# Mutations in a nanobody against a bacterial YdhG-like domain-containing protein

Target sequence: MEKEKTVEAYLTKNENWRNELEKLRAILLRTELTEAIKWGIPTYMAHGKKILAMGAFKHHVALWFHNGVFLKDEKNVLINANEEKTRGLRQWRFASADEIDADLVYRYVLEAIQNQKEGKEIKPESKKISMPVELKEALDTDKELKSEFFALSPGKQKEYAEFIGSAKQESTRNTRLEKCKPIILTSKGLHEKYRK

Starting nanobody: DVQLVESGGGLVQAGGSLRLSCAASGFTLSSHFMYWGRQAPGKGREWVSGIFSSSGDTAYASSVKGRFTISRDNAKNTLYLQMNNLKPEDTALYYCARQDAVKGRAKNYWGQGTQVTVSS

In silico complex, binder last:
Amino acid sequence: MEKEKTVEAYLTKNENWRNELEKLRAILLRTELTEAIKWGIPTYMAHGKKILAMGAFKHHVALWFHNGVFLKDEKNVLINANEEKTRGLRQWRFASADEIDADLVYRYVLEAIQNQKEGKEIKPESKKISMPVELKEALDTDKELKSEFFALSPGKQKEYAEFIGSAKQESTRNTRLEKCKPIILTSKGLHEKYRK
Amino acid sequence: DVQLVESGGGLVQAGGSLRLSCAASGFTLSSHFMYWGRQAPGKGREWVSGIFSSSGDTAYASSVKGRFTISRDNAKNTLYLQMNNLKPEDTALYYCARQDAVKGRAKNYWGQGTQVTVSS
């Protein structure tokens, strides 16, 4: 399937939602946001960072705020449609152009841009990873190991922490740690050793 | 009571111009997002142009951008739509609207509309 390369092509493909998409687009383009197509959908950016996207679905159109968790949302219009997979993404859904409160959307977008300028972002949750004492000490004393470990995705970090920490004996935890060090230094996850 | 009364519609030849007015009463026009919509025969309502309450910035649907201009006169509490280079596709009932929010969703107050008919 060919992805749309322009926002106008996206609107044409979604003609039954064109009125709604045009209203949202006009509001977004009154801000400093720049418009592009990313992953086949209209995406809006400021200072090189994704702020939000808009798109059409079977029964509604929506805005997705990339770091929507930081919006005050005093009107309670945002939802987290995928609570298990994202912590920052928030949706605002509209069933018609008449439902689109232009002033409120504009204020939310300005807040989202300001939050990005202030550097608000979700930090990796390394504290929620049950870090074995042995791994923590190794990271604290080996700058290269520390850099490579925290460059891994949170999932890969968790794999190592659980592998090392699940051993009941300290000697076994240290043995597992020494096996992990060279794998970590190649920027790989524990289980990716055998994946191509 | 909130009232919106549109005027200025009529019959005009393609390429011509019309200026629509919307007299607002019962509220301060500049305190709300105001907009023009239109409805052609057999079609749903189409958003045309709006003016933001706080900034006074204007926005347009792509089909009218460059041809239509929305404006307001706060002293007269009146919204305007200047329509230039009219096309037969612009034939519709034109209405102005005040947009409010109720529980974070827009609630709209509509005028009765003024008919614009563009002949070829």

The site was largely helical, with the target's Ile27 and Ala102 lying among basic residues (Lys23, Arg30) and acidic ones (Asp98, Glu99, Asp101, Asp103). The nanobody's CDR2 covered Ile27 and Arg30, CDR1 met Ala102, CDR3 followed the acidic stretch, and the framework reached Asn19 and Glu22.

Each chain is numbered sequentially, without an antibody scheme. All structures and effects came from prediction, and no binding was measured.

## F52R + T58R + Q99Y + D100H

This mutant was a poorer predicted binder than the start. Binder Phe52 had packed against target Ile27 and Ala102, and binder Gln99 had hydrogen-bonded to the target backbone. Losing either could have mattered, but no reliable pose emerged to show how.

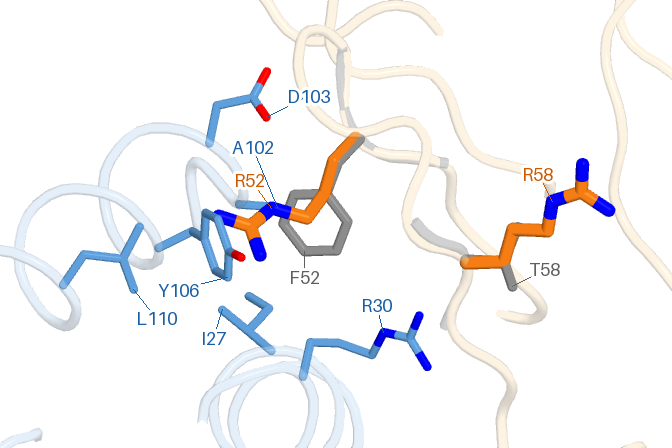
F52R + T58R overlaid on the earlier pose near target Ile27, Arg30 and Ala102, with old side chains gray, new ones orange and target residues blue. Throughout, dashed lines are the polar contacts of just the one model drawn; the text goes by what most predictions agree on, which may be fewer bonds.

## A101F

A101F was predicted to weaken binding. The alanine had only grazed target Asp101, and the mutant could not be placed confidently. Perhaps this version of CDR3 could not accommodate a ring.

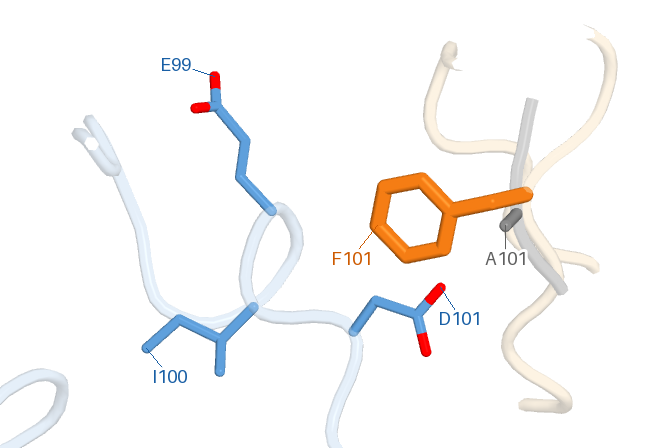
A101F beside target Glu99, Ile100 and Asp101.

## H32Y + F33T + A101G + G104V

Together, these mutations weakened predicted binding and left the pose uncertain. Only Phe33 had made a substantial contact, against target Ala102. Threonine would cover less surface there, though its effect was not isolated.

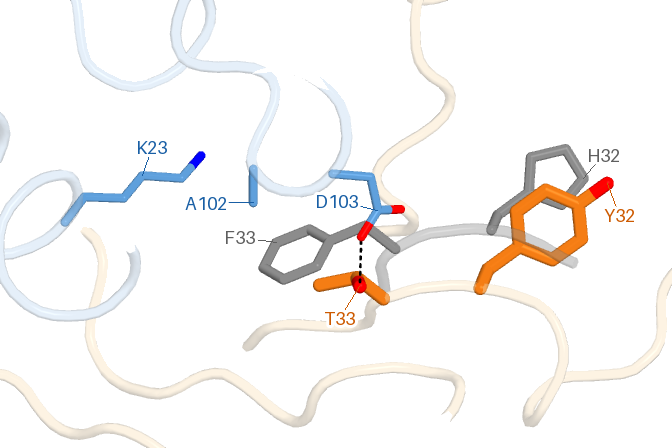
F33T + H32Y near target Lys23, Ala102 and Asp103.

## F33Y

F33Y was predicted to strengthen binding greatly, and the mutant became the current lead. Tyrosine kept the packing on target Ala102 and added Lys23, plausibly because a ring with a polar tip suits a partly charged surface.

Elsewhere, binder Tyr35 and Gln99 gained hydrogen bonds to target Asp98, as did the Ala101 backbone to target Asp101. Packing on target Ala26 and one bond to Asn19 were lost, suggesting a shift toward the acidic stretch.

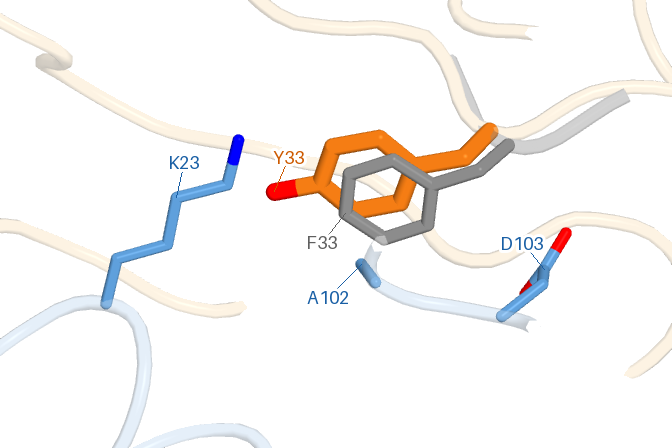
F33Y with target Lys23, Ala102 and Asp103.

## A101F with Tyr33 present

On the current lead, A101F gave a far poorer predicted binder with no dependable pose. The alanine's backbone had bonded to target Asp101, and added bulk may have displaced the loop in this setting.

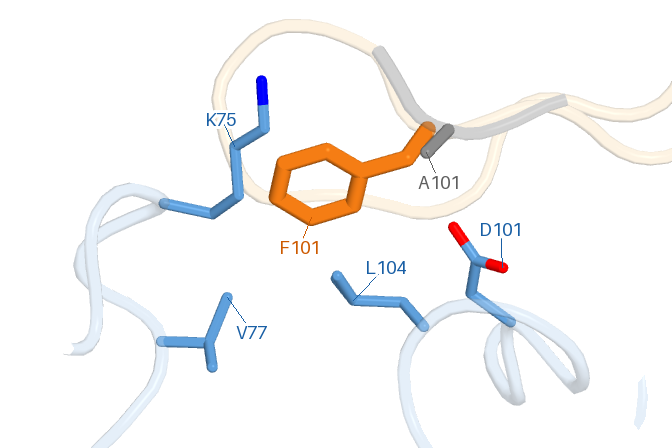
A101F near target Lys75, Val77, Asp101 and Leu104.

## D57S + A101F + K103G + N108T

Predicted binding weakened sharply in this mutant, and its placement was unresolved. Besides repeating A101F, it removed Asp57's salt bridge to target Arg30 and replaced Asn108, which had bonded to the backbone of target Asp98. The individual costs could not be separated.

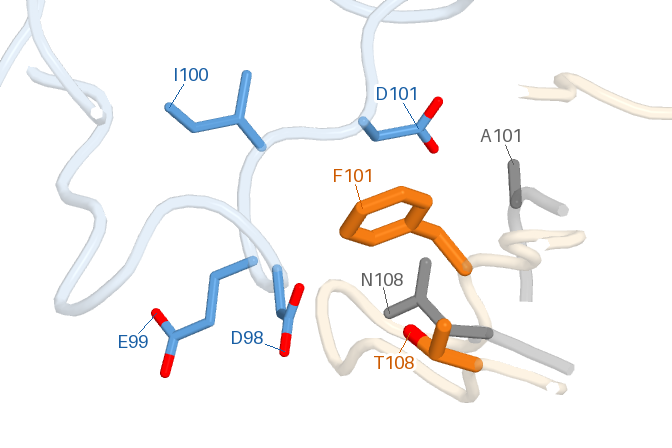
A101F + N108T along target Asp98 to Asp101.

## A59V

A59V made a poorer predicted binder. Alanine had scarcely reached target Ala26, whereas valine packed on both Ala26 and Arg30, and several starting contacts returned. However, Tyr33 lost target Lys23, and two hydrogen bonds to target Asp98 disappeared. Better local packing seemed to come at the expense of the wider fit.

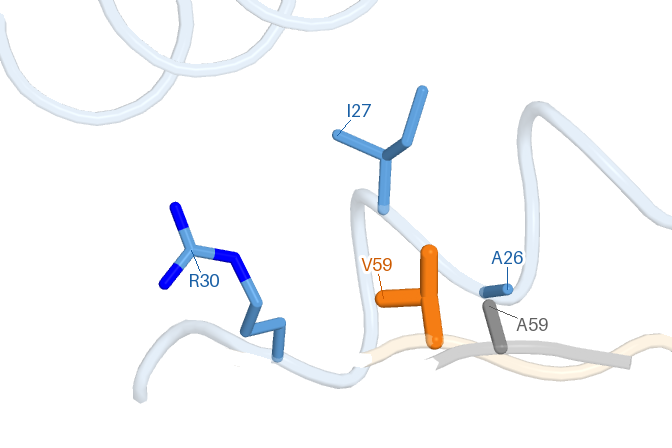
A59V beside target Ala26, Ile27 and Arg30.

## Y33L

Y33L was predicted to weaken binding severely. Tyrosine had spanned target Lys23 and Ala102, while leucine yielded no trustworthy pose. A shorter, branched side chain probably could not cover both.

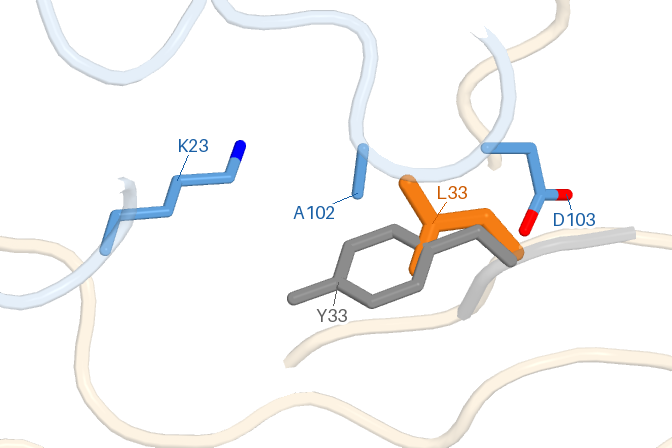
Y33L overlaid on the earlier pose near target Lys23, Ala102 and Asp103.

## Q99E

Q99E produced a much poorer predicted binder, without a settled pose. Glutamine had hydrogen-bonded to the backbone of target Asp98, Ile100 and Ala102. Glutamate has a similar shape but lacks the amide donor, and its negative charge was probably unwelcome beside target Asp101.

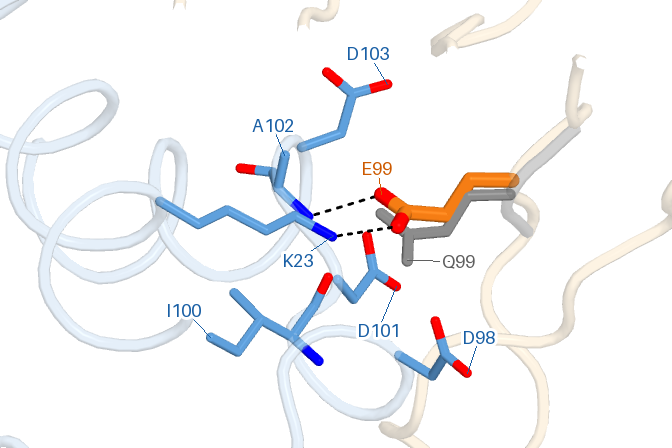
Q99E among target Asp98, Ile100, Asp101 and Ala102.

## S54K

S54K strengthened predicted binding and joined F33Y in the current lead. Neither serine nor lysine touched the target consistently, so the contacts did not explain the gain.

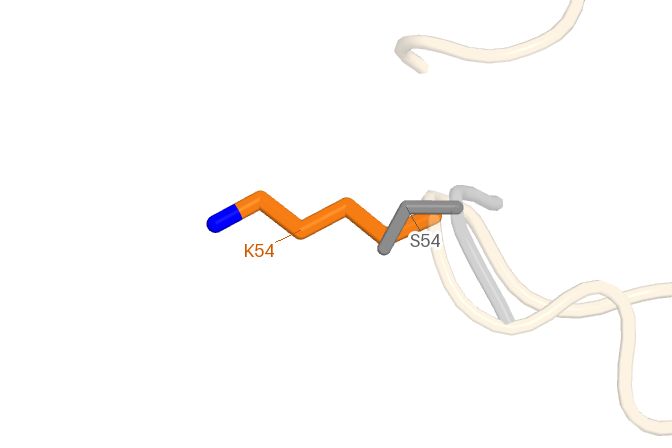
S54K, with no target residue close enough to draw.

## F52N

With F52N, predicted binding became far weaker and the pose unreliable. Phenylalanine had rested on target Ile27, Arg30 and Ala102. Small, polar asparagine was presumably a poor cover for this largely nonpolar patch.

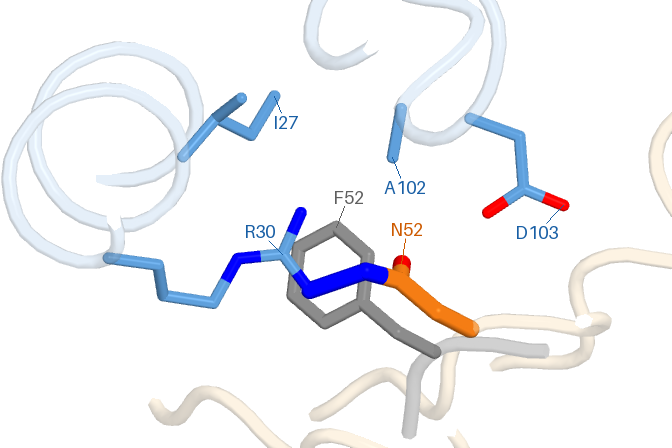
F52N facing target Ile27, Arg30 and Ala102.

## H32Y + Q99T + D100E + A101F

This mutant was a better predicted binder, and all four mutations entered the current lead. Phe101 packed on target Val77, Asp101 and Leu104, replacing alanine's backbone hydrogen bond. Thr99 gave up glutamine's hydrogen bonds but kept its packing on target Asp101, a contact that binder Ala106 lost. Binder Tyr32 and Glu100 remained peripheral.

A101F had been unfavorable alone, so context evidently mattered. The smaller Thr99 may have let the loop seat the ring, but the other mutations, including the earlier S54K, could also have contributed.

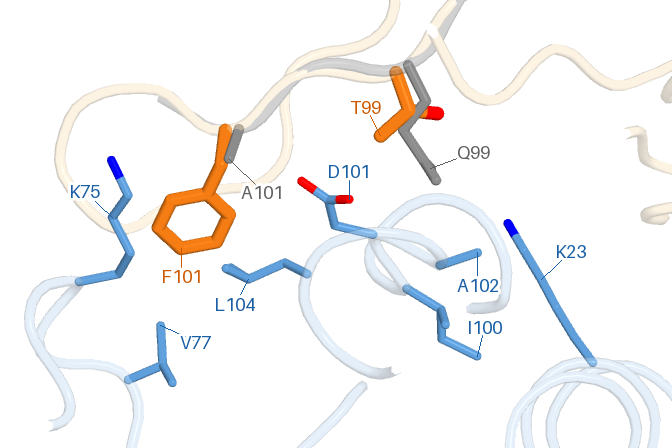
Q99T + A101F with target Val77, Asp101, Ala102 and Leu104.

## F52W + S55N + D57S + G104K

This combination was predicted to weaken binding greatly and gave no convincing pose. Binder Ser55 and Asp57 had held target Arg30 through a hydrogen bond and a salt bridge, and both were replaced. G104K also put a positive charge near target Lys75. Either disturbance might have contributed.

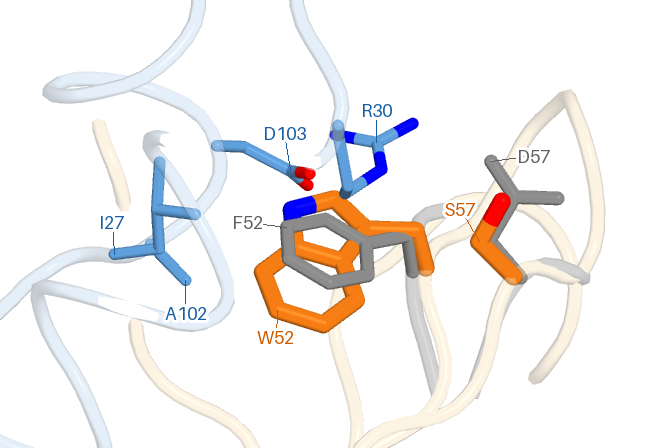
F52W + D57S overlaid on the earlier pose near target Ile27, Arg30 and Ala102.

## Y35R + S53N + T99Y + A106N

The result was a far poorer predicted binder of uncertain placement. All four original residues had touched the target's acidic stretch: Tyr35 and Ser53 bonded to Asp98 and Asp103, while Thr99 and Ala106 packed on Asp101 and Glu99. Adding arginine apparently could not compensate for disturbing that fit.

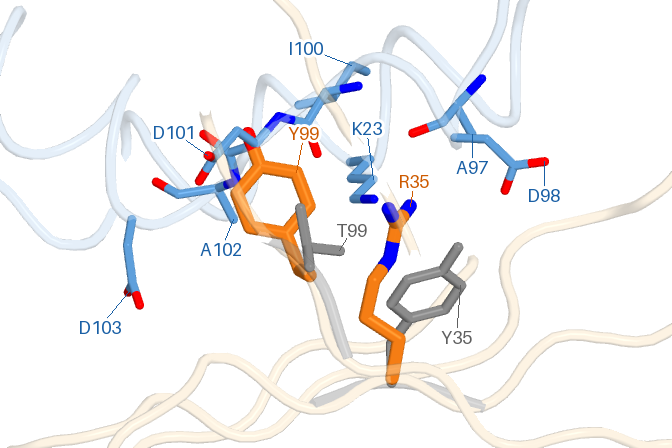
T99Y + Y35R overlaid on the earlier pose near target Asp98, Asp101 and Asp103.

## F52W

Alone, F52W left predicted binding essentially unchanged, and the current lead kept Phe52. Tryptophan covered the same target residues, Ile27, Arg30 and Ala102, while binder Gly104 gained a backbone hydrogen bond to target Lys75. This tolerance suggested that the earlier loss in the F52W combination involved its other mutations.

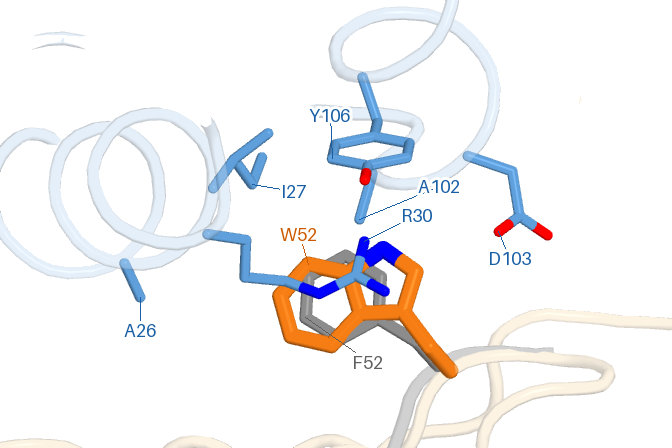
F52W against target Ile27, Arg30, Ala102 and Tyr106.

## F52L

F52L weakened predicted binding drastically, leaving no credible pose. Leucine is hydrophobic but smaller than the ring that had covered target Ile27, Arg30 and Ala102. Taken with the other substitutions here, this pointed to a need for a broad aromatic face.

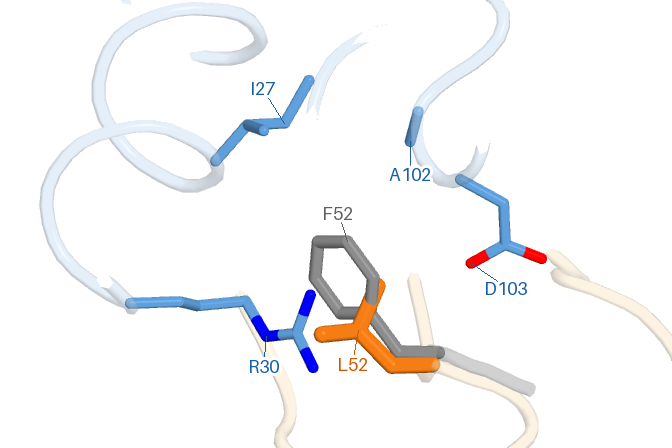
F52L overlaid on the earlier pose near target Ile27, Arg30 and Ala102.

## Y32F + Y35F + S53M + F101W

This mutant was a much poorer predicted binder and could not be positioned reliably. Y35F and S53M removed hydroxyls from residues that had hydrogen-bonded to target Asp98 and Asp103, while F101W enlarged the ring against target Val77 and Leu104. Lost bonds and crowding were both plausible causes.

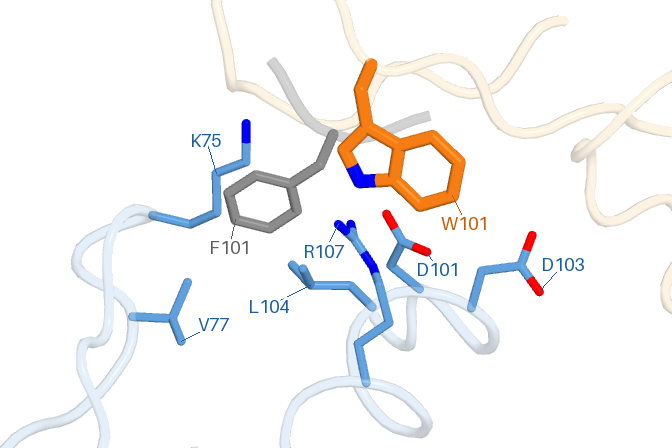
F101W overlaid on the earlier pose near target Val77, Asp101 and Leu104.

## The final design and what the predictions favored

The best design carried H32Y + F33Y + S54K + Q99T + D100E + A101F. It was a far better predicted binder than the start, with a confidently modelled interface.

Final sequence: DVQLVESGGGLVQAGGSLRLSCAASGFTLSSYYMYWGRQAPGKGREWVSGIFSKSGDTAYASSVKGRFTISRDNAKNTLYLQMNNLKPEDTALYYCARTEFVKGRAKNYWGQGTQVTVSS

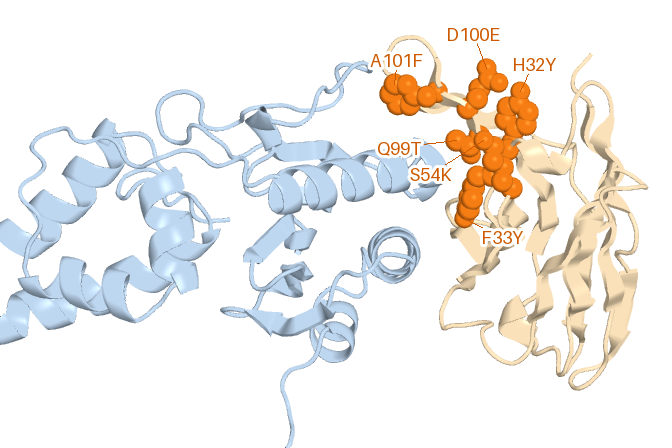
The final complex, with the target pale blue, the binder pale orange and side chains differing from the start as orange spheres.

The predictions favored aromatic cover around target Ala102: tyrosine at binder position 33, reaching Lys23, and phenylalanine or tryptophan at 52, over Ile27 and Arg30. Phe101 against target Val77 and Leu104 was favored only in a background containing Tyr32, Lys54, Thr99 and Glu100. Lys54 also helped separately, without a steady contact.

Polar partners surrounded these rings: binder Tyr35 and Arg45 for target Asp98, Ser53 for Asp103, and Ser55 and Asp57 for Arg30. Framework Trp47 and Ser62 held the target helix around Glu22. None of these was mutated alone, so their individual importance remained uncertain.

The predictions argued against nonaromatic residues at binder positions 33 and 52, glutamate at 99, valine at 59, and combinations that stripped away the polar partners. An added contact was worth judging by what happened to the rest of the interface.